Designing a minibinder against the exodeoxyribonuclease 7 small subunit

Our target is the exodeoxyribonuclease 7 small subunit from Actinomycetes.

Target sequence: MANETTSTPSETPDLSHLGYEQARDELMDVVRRLETGGLTLEESLAAWERGEALAKHCQAKLDGARARLDAAIGAGNGSGNGNSNGDEG

Starting binder sequence: DDFVEALKEILERASSASSPESRETVLAALKELAESTSDPEVAIMFLKAYIVLKAFFDADDDDDDDDIVRRLYERAVRIIRRIIRMLQ

Predicted structure:
Amino acid sequence: MANETTSTPSETPDLSHLGYEQARDELMDVVRRLETGGLTLEESLAAWERGEALAKHCQAKLDGARARLDAAIGAGNGSGNGNSNGDEG
Amino acid sequence: DDFVEALKEILERASSASSPESRETVLAALKELAESTSDPEVAIMFLKAYIVLKAFFDADDDDDDDDIVRRLYERAVRIIRRIIRMLQ
């Protein structure tokens, strides 16, 4: 019974599923847990590591959105608008 | 909104903060700065600084290995200096 498997089960990439706002909310929760205290040493270490990963994830999402916006503004600015109405911004 | 002055003060206090009250004040300042900025990239960096500085304080309070404590502190300082650079 060899399931060559259609997928490799990895139980760690929940961050790749999170959007920016969800990751930021979880980061705030980590901060709140660390601020309140009452965590064991191992729980504190896990929270610190998760917070670092969440922050990195948030930064990547912001960088990607910024790059996509820059590309869209630079690339797509010439189509479909015959009447200019003073688009300044 | 003089975040740069606040961050420079946080750097000075983080190096000398040894009481729970002074450490709580430093961490609260980082959280308040994260909540006060309208720049989401900067806000995330403040929260990152909070987390690493908290780790430094906890490692120092637990009488952890000096090398680990020093590396955590240097990482927190590097993050804060990066934020100052972003704001200038």
């Amino acid at each position: 019974m060899a399931n060559e498997t259609t997928s490799t089960p990895s139980e760690t990439p929940d961050l790749s599923h999170l959007g920016y706002e969800q990751a930021r909310d979880e980061l705030m929760d980590v901060v709140r847990r660390l601020e309140t205290g009452g965590l064991t040493l191992e729980e504190s270490l896990a929270a610190w590591e998760r917070g670092e990963a969440l922050a990195k994830h948030c930064q990547a999402k912001l960088d990607g959105a910024r790059a996509r916006l820059d590309a869209a503004i630079g690339a797509g600015n010439g189509s479909g608008n015959g009447n200019s109405n003073g688009d300044e911004g | 909104d003089d975040f740069v002055e606040a961050l420079k003060e946080i750097l000075e206090r983080a190096s000398s903060a040894s009481s729970p009250e002074s450490r709580e004040t430093v961490l609260a300042a980082l959280k308040e700065l994260a909540e006060s900025t309208s720049d989401p990239e900067v806000a995330i960096m403040f929260l990152k600084a909070y987390i690493v500085l908290k780790a430094f304080f906890d490692a120092d309070d637990d009488d952890d290995d000096d090398d680990i404590v020093r590396r955590l502190y240097e990482r927190a300082v590097r993050i804060i200096r990066r934020i100052i650079r972003m704001l200038q």

Every structure and outcome here is computed, by comparing predicted interfaces, and none is measured.

Round 1. We begin with D58L, which ranks lower than the starting binder. It replaces an acid in the binder's third helix with a hydrophobic side chain. Neither sequence can be placed reliably on the target, so contacts offer no explanation, and the start remains our working design.

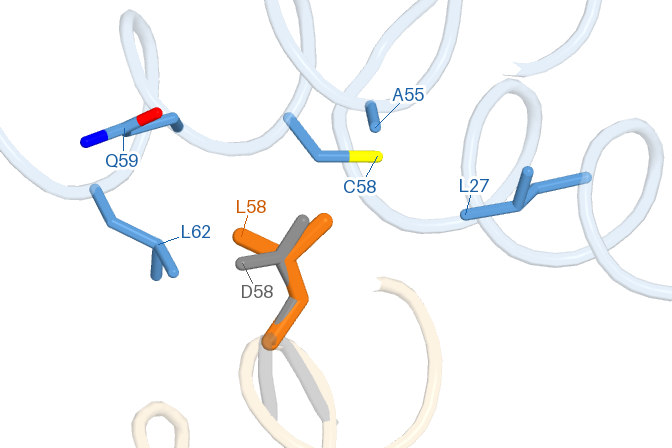
D58L near target Leu27, Cys58 and Leu62, with the old binder laid onto the new pose, the old side chain gray, the new one orange and target residues blue. Dashes in these pictures mark polar contacts in a single prediction; the text counts only contacts that most of the models share.

Round 2. P40Y/Y50H/A55L comes out behind in the prediction. All three mutations lie in the third helix, where a proline and an alanine grow larger and a tyrosine becomes a smaller, polar ring. The placement stays uncertain, and we cannot apportion the loss.

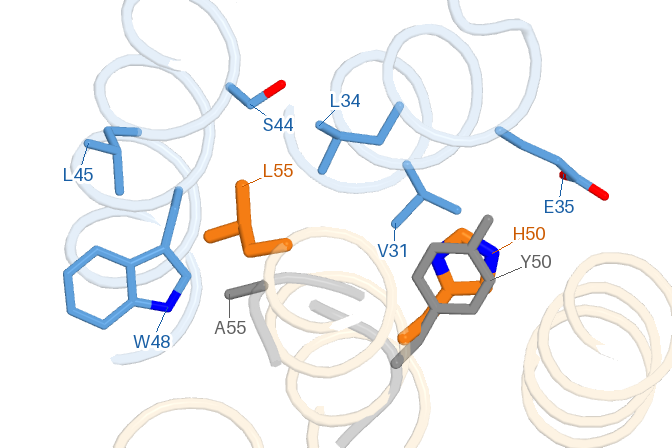
Y50H and A55L with target Val31, Leu34, Glu35 and Trp48.

Round 3. K54L ranks lower than the working design. It removes a positive charge from the same helix, but with no dependable model of either complex, we cannot say why that costs anything.

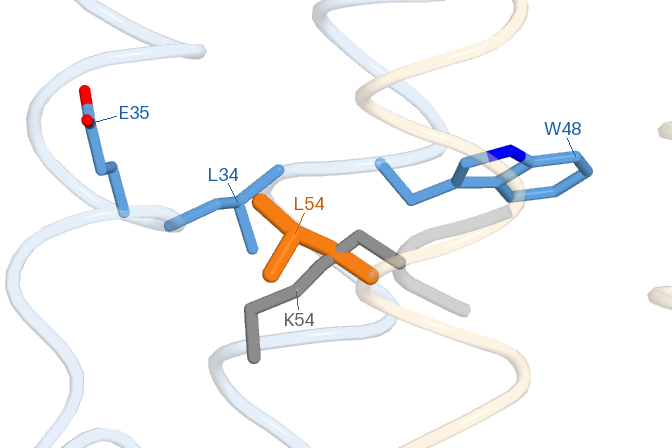
K54L beside target Leu34, Glu35 and Trp48.

Round 4. Y50F comes out ahead in the prediction and becomes the working design. For the first time the binder has a credible position, with Phe50 lying against target Val31 and Glu35. The mutation removes only a hydroxyl group, which suggests that this site suits a wholly nonpolar ring. Burying a hydroxyl is costly unless it finds a hydrogen-bond partner.

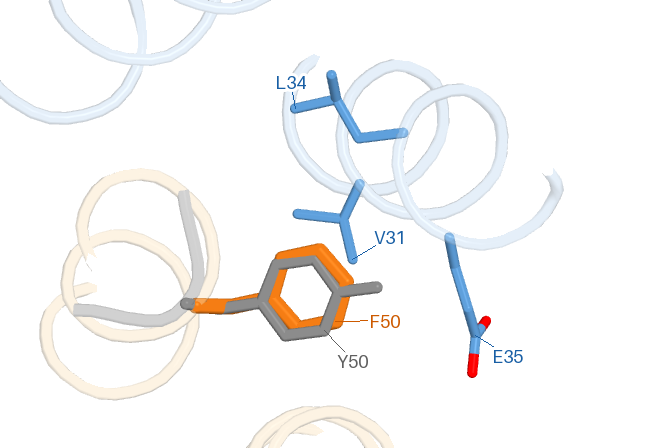
Y50F with target Val31, Leu34 and Glu35.

Round 5. With A28R/K54V/D58Y, the binder ranks far lower. In the working design, Ala28 in the second helix grazes target Glu35, Lys54 leans on target Leu34, and Asp58 meets target Trp48. The variant has no settled position. Crowding by the larger arginine or tyrosine is possible, as is the valine falling short, but we cannot separate them.

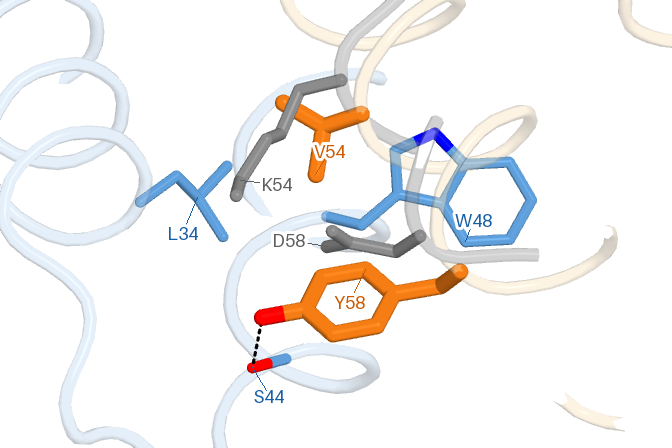
D58Y and K54V near target Leu34, Ser44 and Trp48.

Round 6. F50P falls far behind in the prediction. The ring that covers target Val31 and Glu35 is gone, and the model can no longer place the binder with confidence. Proline also lacks the backbone NH that a helix needs, so it probably distorts the third helix as well.

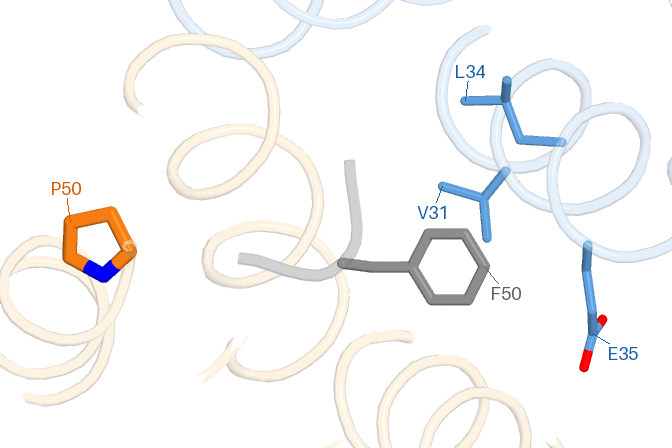
F50P near target Val31, Leu34 and Glu35, with the variant laid onto the earlier design's pose.

Round 7. Next is R75Y, and it ranks lower. Arg75 reaches from the binder's fourth helix to form a salt bridge with target Glu52. Neutral tyrosine cannot supply that charge pairing, which may be why the predicted arrangement becomes unreliable.

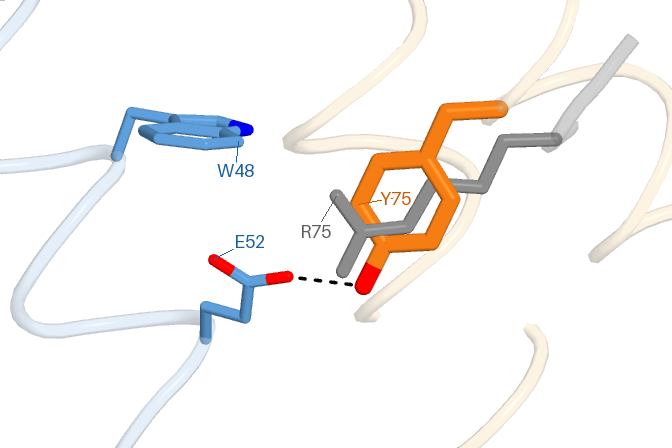
R75Y with target Trp48 and Glu52.

Round 8. E41Q comes out about level in the prediction. Glu41, in the third helix, touches target Leu62 and forms a salt bridge with target Arg66, but it also sits near the negative charge of target Asp63. Glutamine keeps the leucine contact, gives up the bridge and hydrogen-bonds to Asp63. The loss and the relief from repulsion seem to cancel, and we keep Glu41.

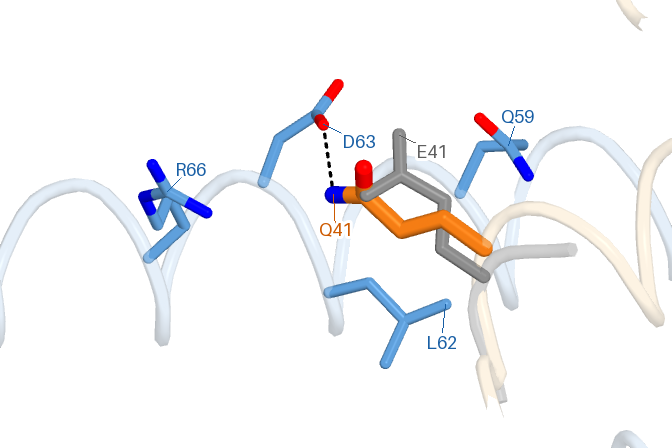
E41Q among target Gln59, Leu62, Asp63 and Arg66.

Round 9. L47V/R75N ranks much lower. Leu47, in the third helix, nestles against a hydrophobic patch made of target Leu27, Met28 and Val31. Valine is shorter and less comfortable in a helix, while asparagine at binder position 75 cannot form the salt bridge to target Glu52. Either could account for the loss of a well-defined complex.

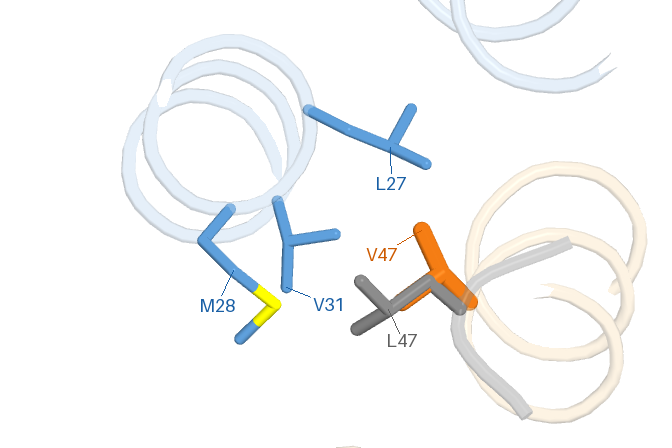
L47V facing target Leu27, Met28 and Val31.

Round 10. The prediction puts K31L/A55M/D58A well behind. Lys31, in the second helix, rests against target Val31 and pairs its charge with target Glu35, while the binder's Ala55 and Asp58 both touch target Trp48. The mutations remove that salt bridge and reshape the surface facing the tryptophan. No trustworthy placement survives to show which matters more.

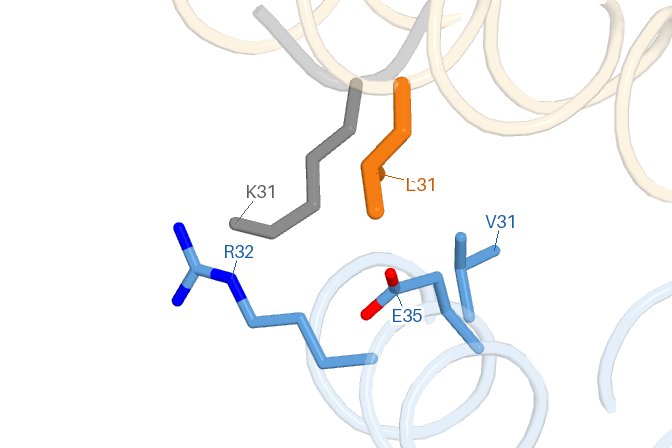
K31L beside target Val31, Arg32 and Glu35.

Round 11. I51T ranks far below the working design. Ile51, in the third helix, fits against target Val31, Trp48 and Gly51, where the glycine leaves room for a bulky neighbor. Threonine is smaller and brings a hydroxyl into this nonpolar hollow. That is a likely reason the binder's position becomes uncertain.

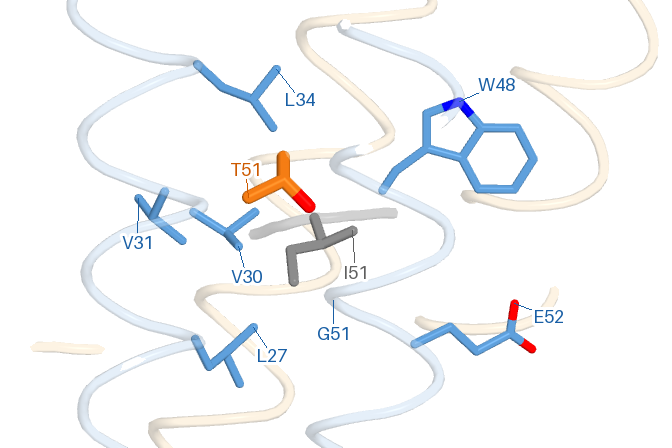
I51T with target Val31, Trp48, Gly51 and their neighbors.

Round 12. E35Y/I44V comes out behind in the prediction. The binder's own Glu35, in its second helix, lies against target Met28. Its Ile44, in the third helix, touches target Tyr20, Arg24, Leu27, Ala55 and Cys58. Valine may underfill that pocket, or tyrosine may be too bulky beside the methionine, but the variant's model is too uncertain to tell.

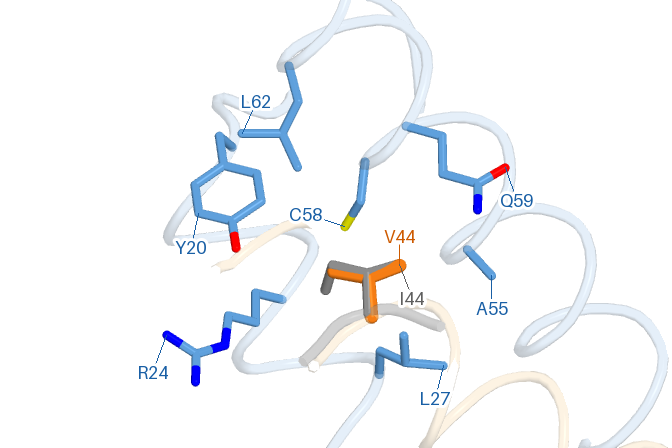
I44V surrounded by target Tyr20, Arg24, Leu27, Ala55 and Cys58.

Round 13. K31F/A55G/D58I ranks lower, and again lacks a convincing placement. Phenylalanine cannot reproduce the salt bridge from Lys31 to target Glu35, and both of the other mutations alter residues that meet target Trp48. These are the positions from round 10, and their effects remain entangled.

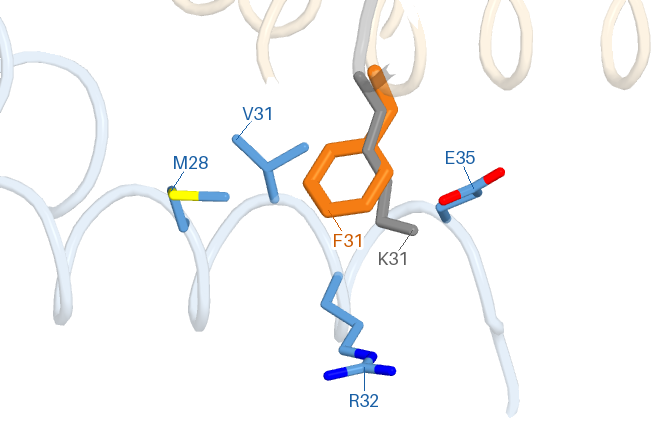
K31F near target Met28, Val31, Arg32 and Glu35.

Round 14. A28S/A43E/V52A comes out far ahead in the prediction, and we carry all three forward. Ala43, in the third helix, has no consistent partner, whereas Glu43 lies along target Arg24 and forms a salt bridge with it. Ser28 only brushes target Glu35, as alanine does, and binder position 52 makes no lasting contact either way. Meanwhile, the binder's Glu35 slips away from target Met28, and its Ile44 from target Arg24. The new charge pair is the most plausible source of the gain, though it is not tested alone.

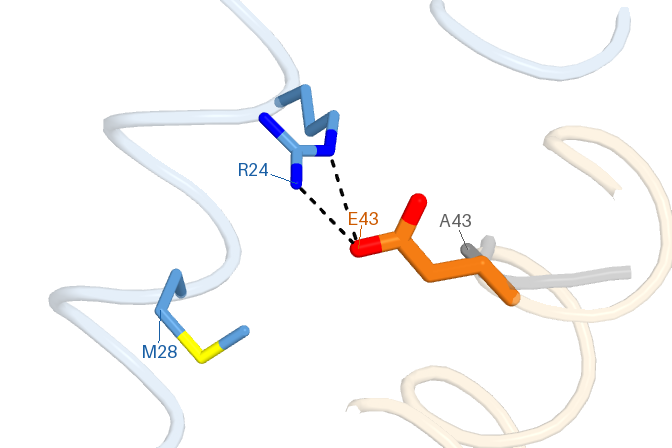
A43E with target Arg24 and Met28.

Round 15. I51L/K54F ranks higher and gives us a new working design. Leu51 leaves target Val31, keeps target Trp48 and Gly51, reaches target Glu52, and adds a hydrogen bond involving backbone with Trp48. Phe54 meets target Leu34 as the lysine does, but with a nonpolar ring better matched to leucine. Elsewhere, Pro40 gains target Tyr20, Phe50 gains target Leu34, and Ile44 exchanges target Leu27 and Ala55 for Leu62. The helix seems to settle into a better fit, for which the credit goes to the pair.

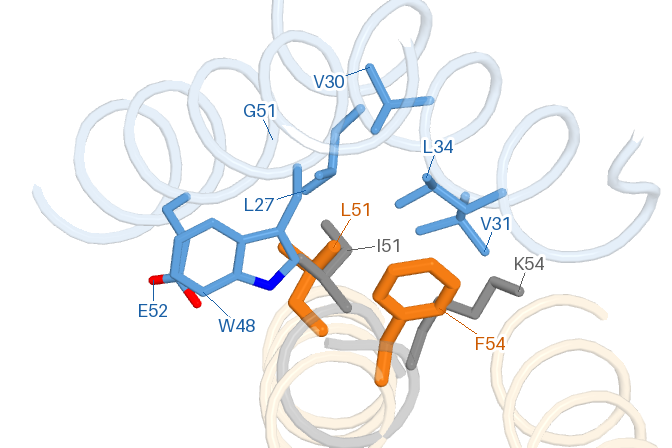
I51L and K54F with target Val31, Leu34, Trp48, Gly51 and Glu52.

Round 16. L47F/F50W/R75Y comes out behind in the prediction. Phe47 still meets target Leu27, Met28 and Val31, and Trp50 still covers target Val31, Leu34 and Glu35, so the larger rings find no new partners. Tyr75 only skims target Glu52, with the salt bridge gone. Lys31 also loses target Val31, while Ile44 shifts from target Leu62 to target Ala55 and Gln59. The missing bridge is a reasonable suspect, given round 7, but the rings may contribute.

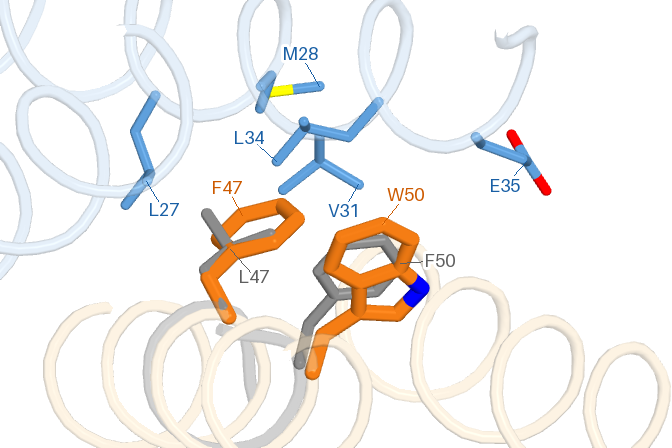
F50W and L47F against target Leu27, Met28, Val31, Leu34 and Glu35.

Round 17. T25G/A55G ranks much lower. Thr25, in the second helix, has no regular contact with the target, while the binder's Ala55 sits against target Trp48. Glycine's flexibility tends to destabilize helices, so either mutation could help explain why the model loses its confidence in the complex.

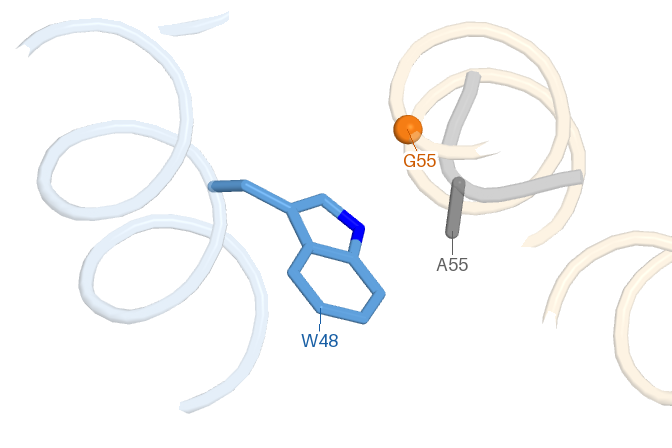
A55G beside target Trp48.

Round 18. A55G on its own lands far behind in the prediction, again without a reliable placement. This mutation is therefore enough to cause a large loss without T25G. The alanine's methyl group probably serves both to contact target Trp48 and to steady the third helix.

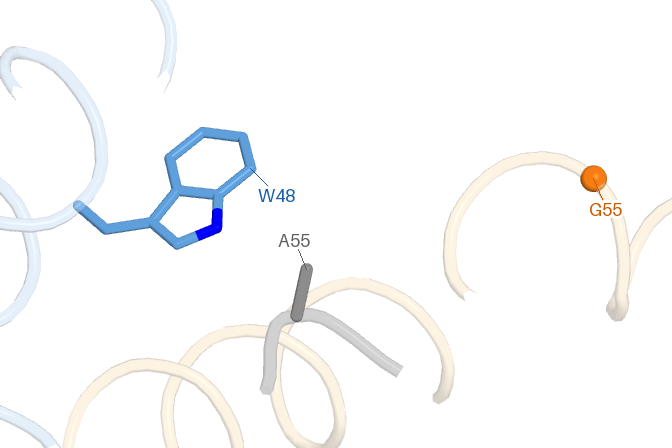
A55G and target Trp48, with the variant laid onto the earlier design's pose.

The best design overall is the one from round 15, carrying A28S/A43E/Y50F/I51L/V52A/K54F. It ranks far higher than the start, and its interface is predicted with confidence. In its final model, Ser28 hydrogen-bonds to target Glu35, and the binder's Glu35 is back against target Met28.

Final binder sequence: DDFVEALKEILERASSASSPESRETVLSALKELAESTSDPEVEIMFLKAFLALFAFFDADDDDDDDDIVRRLYERAVRIIRRIIRMLQ

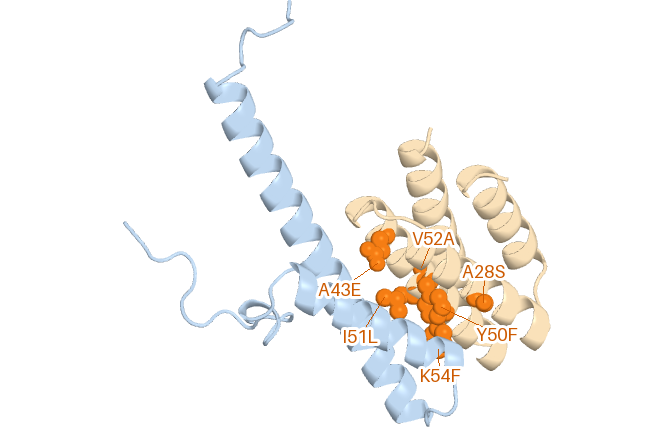
The whole final complex, with the target pale blue, the binder pale orange and the side chains that differ from the start as orange spheres.

So what does this target want? The predictions favor a helix that lays nonpolar side chains along the target's helical surface. On the binder, Pro40 and Ile44 cover the end formed by target Tyr20, Cys58 and Leu62, and Leu47 meets target Leu27, Met28 and Val31. Phenylalanines at binder positions 50 and 54 cover target Leu34, with Phe50 also reaching target Val31. Binder Leu51 and the small Ala55 fit against target Trp48. The single mutations give the clearest evidence, favoring a nonpolar ring at binder position 50, a bulky hydrophobic residue at 51, and alanine over glycine at 55.

Around this core, the predictions favor complementary charges: binder Glu43 for target Arg24, binder Lys31 for target Glu35, and binder Arg75 for target Glu52. The first two are supported only by combined mutations. Binder position 41, between target Asp63 and Arg66, takes glutamate or glutamine about equally well.

The predictions disfavor a polar group at binder position 50 or 51, proline or glycine in the middle of the contact helix, and loss of the charge at 75. Shortening Leu47 or Ile44, or enlarging the side chains at 47, 50 or 55, also appears only in designs that rank lower, though always alongside other mutations.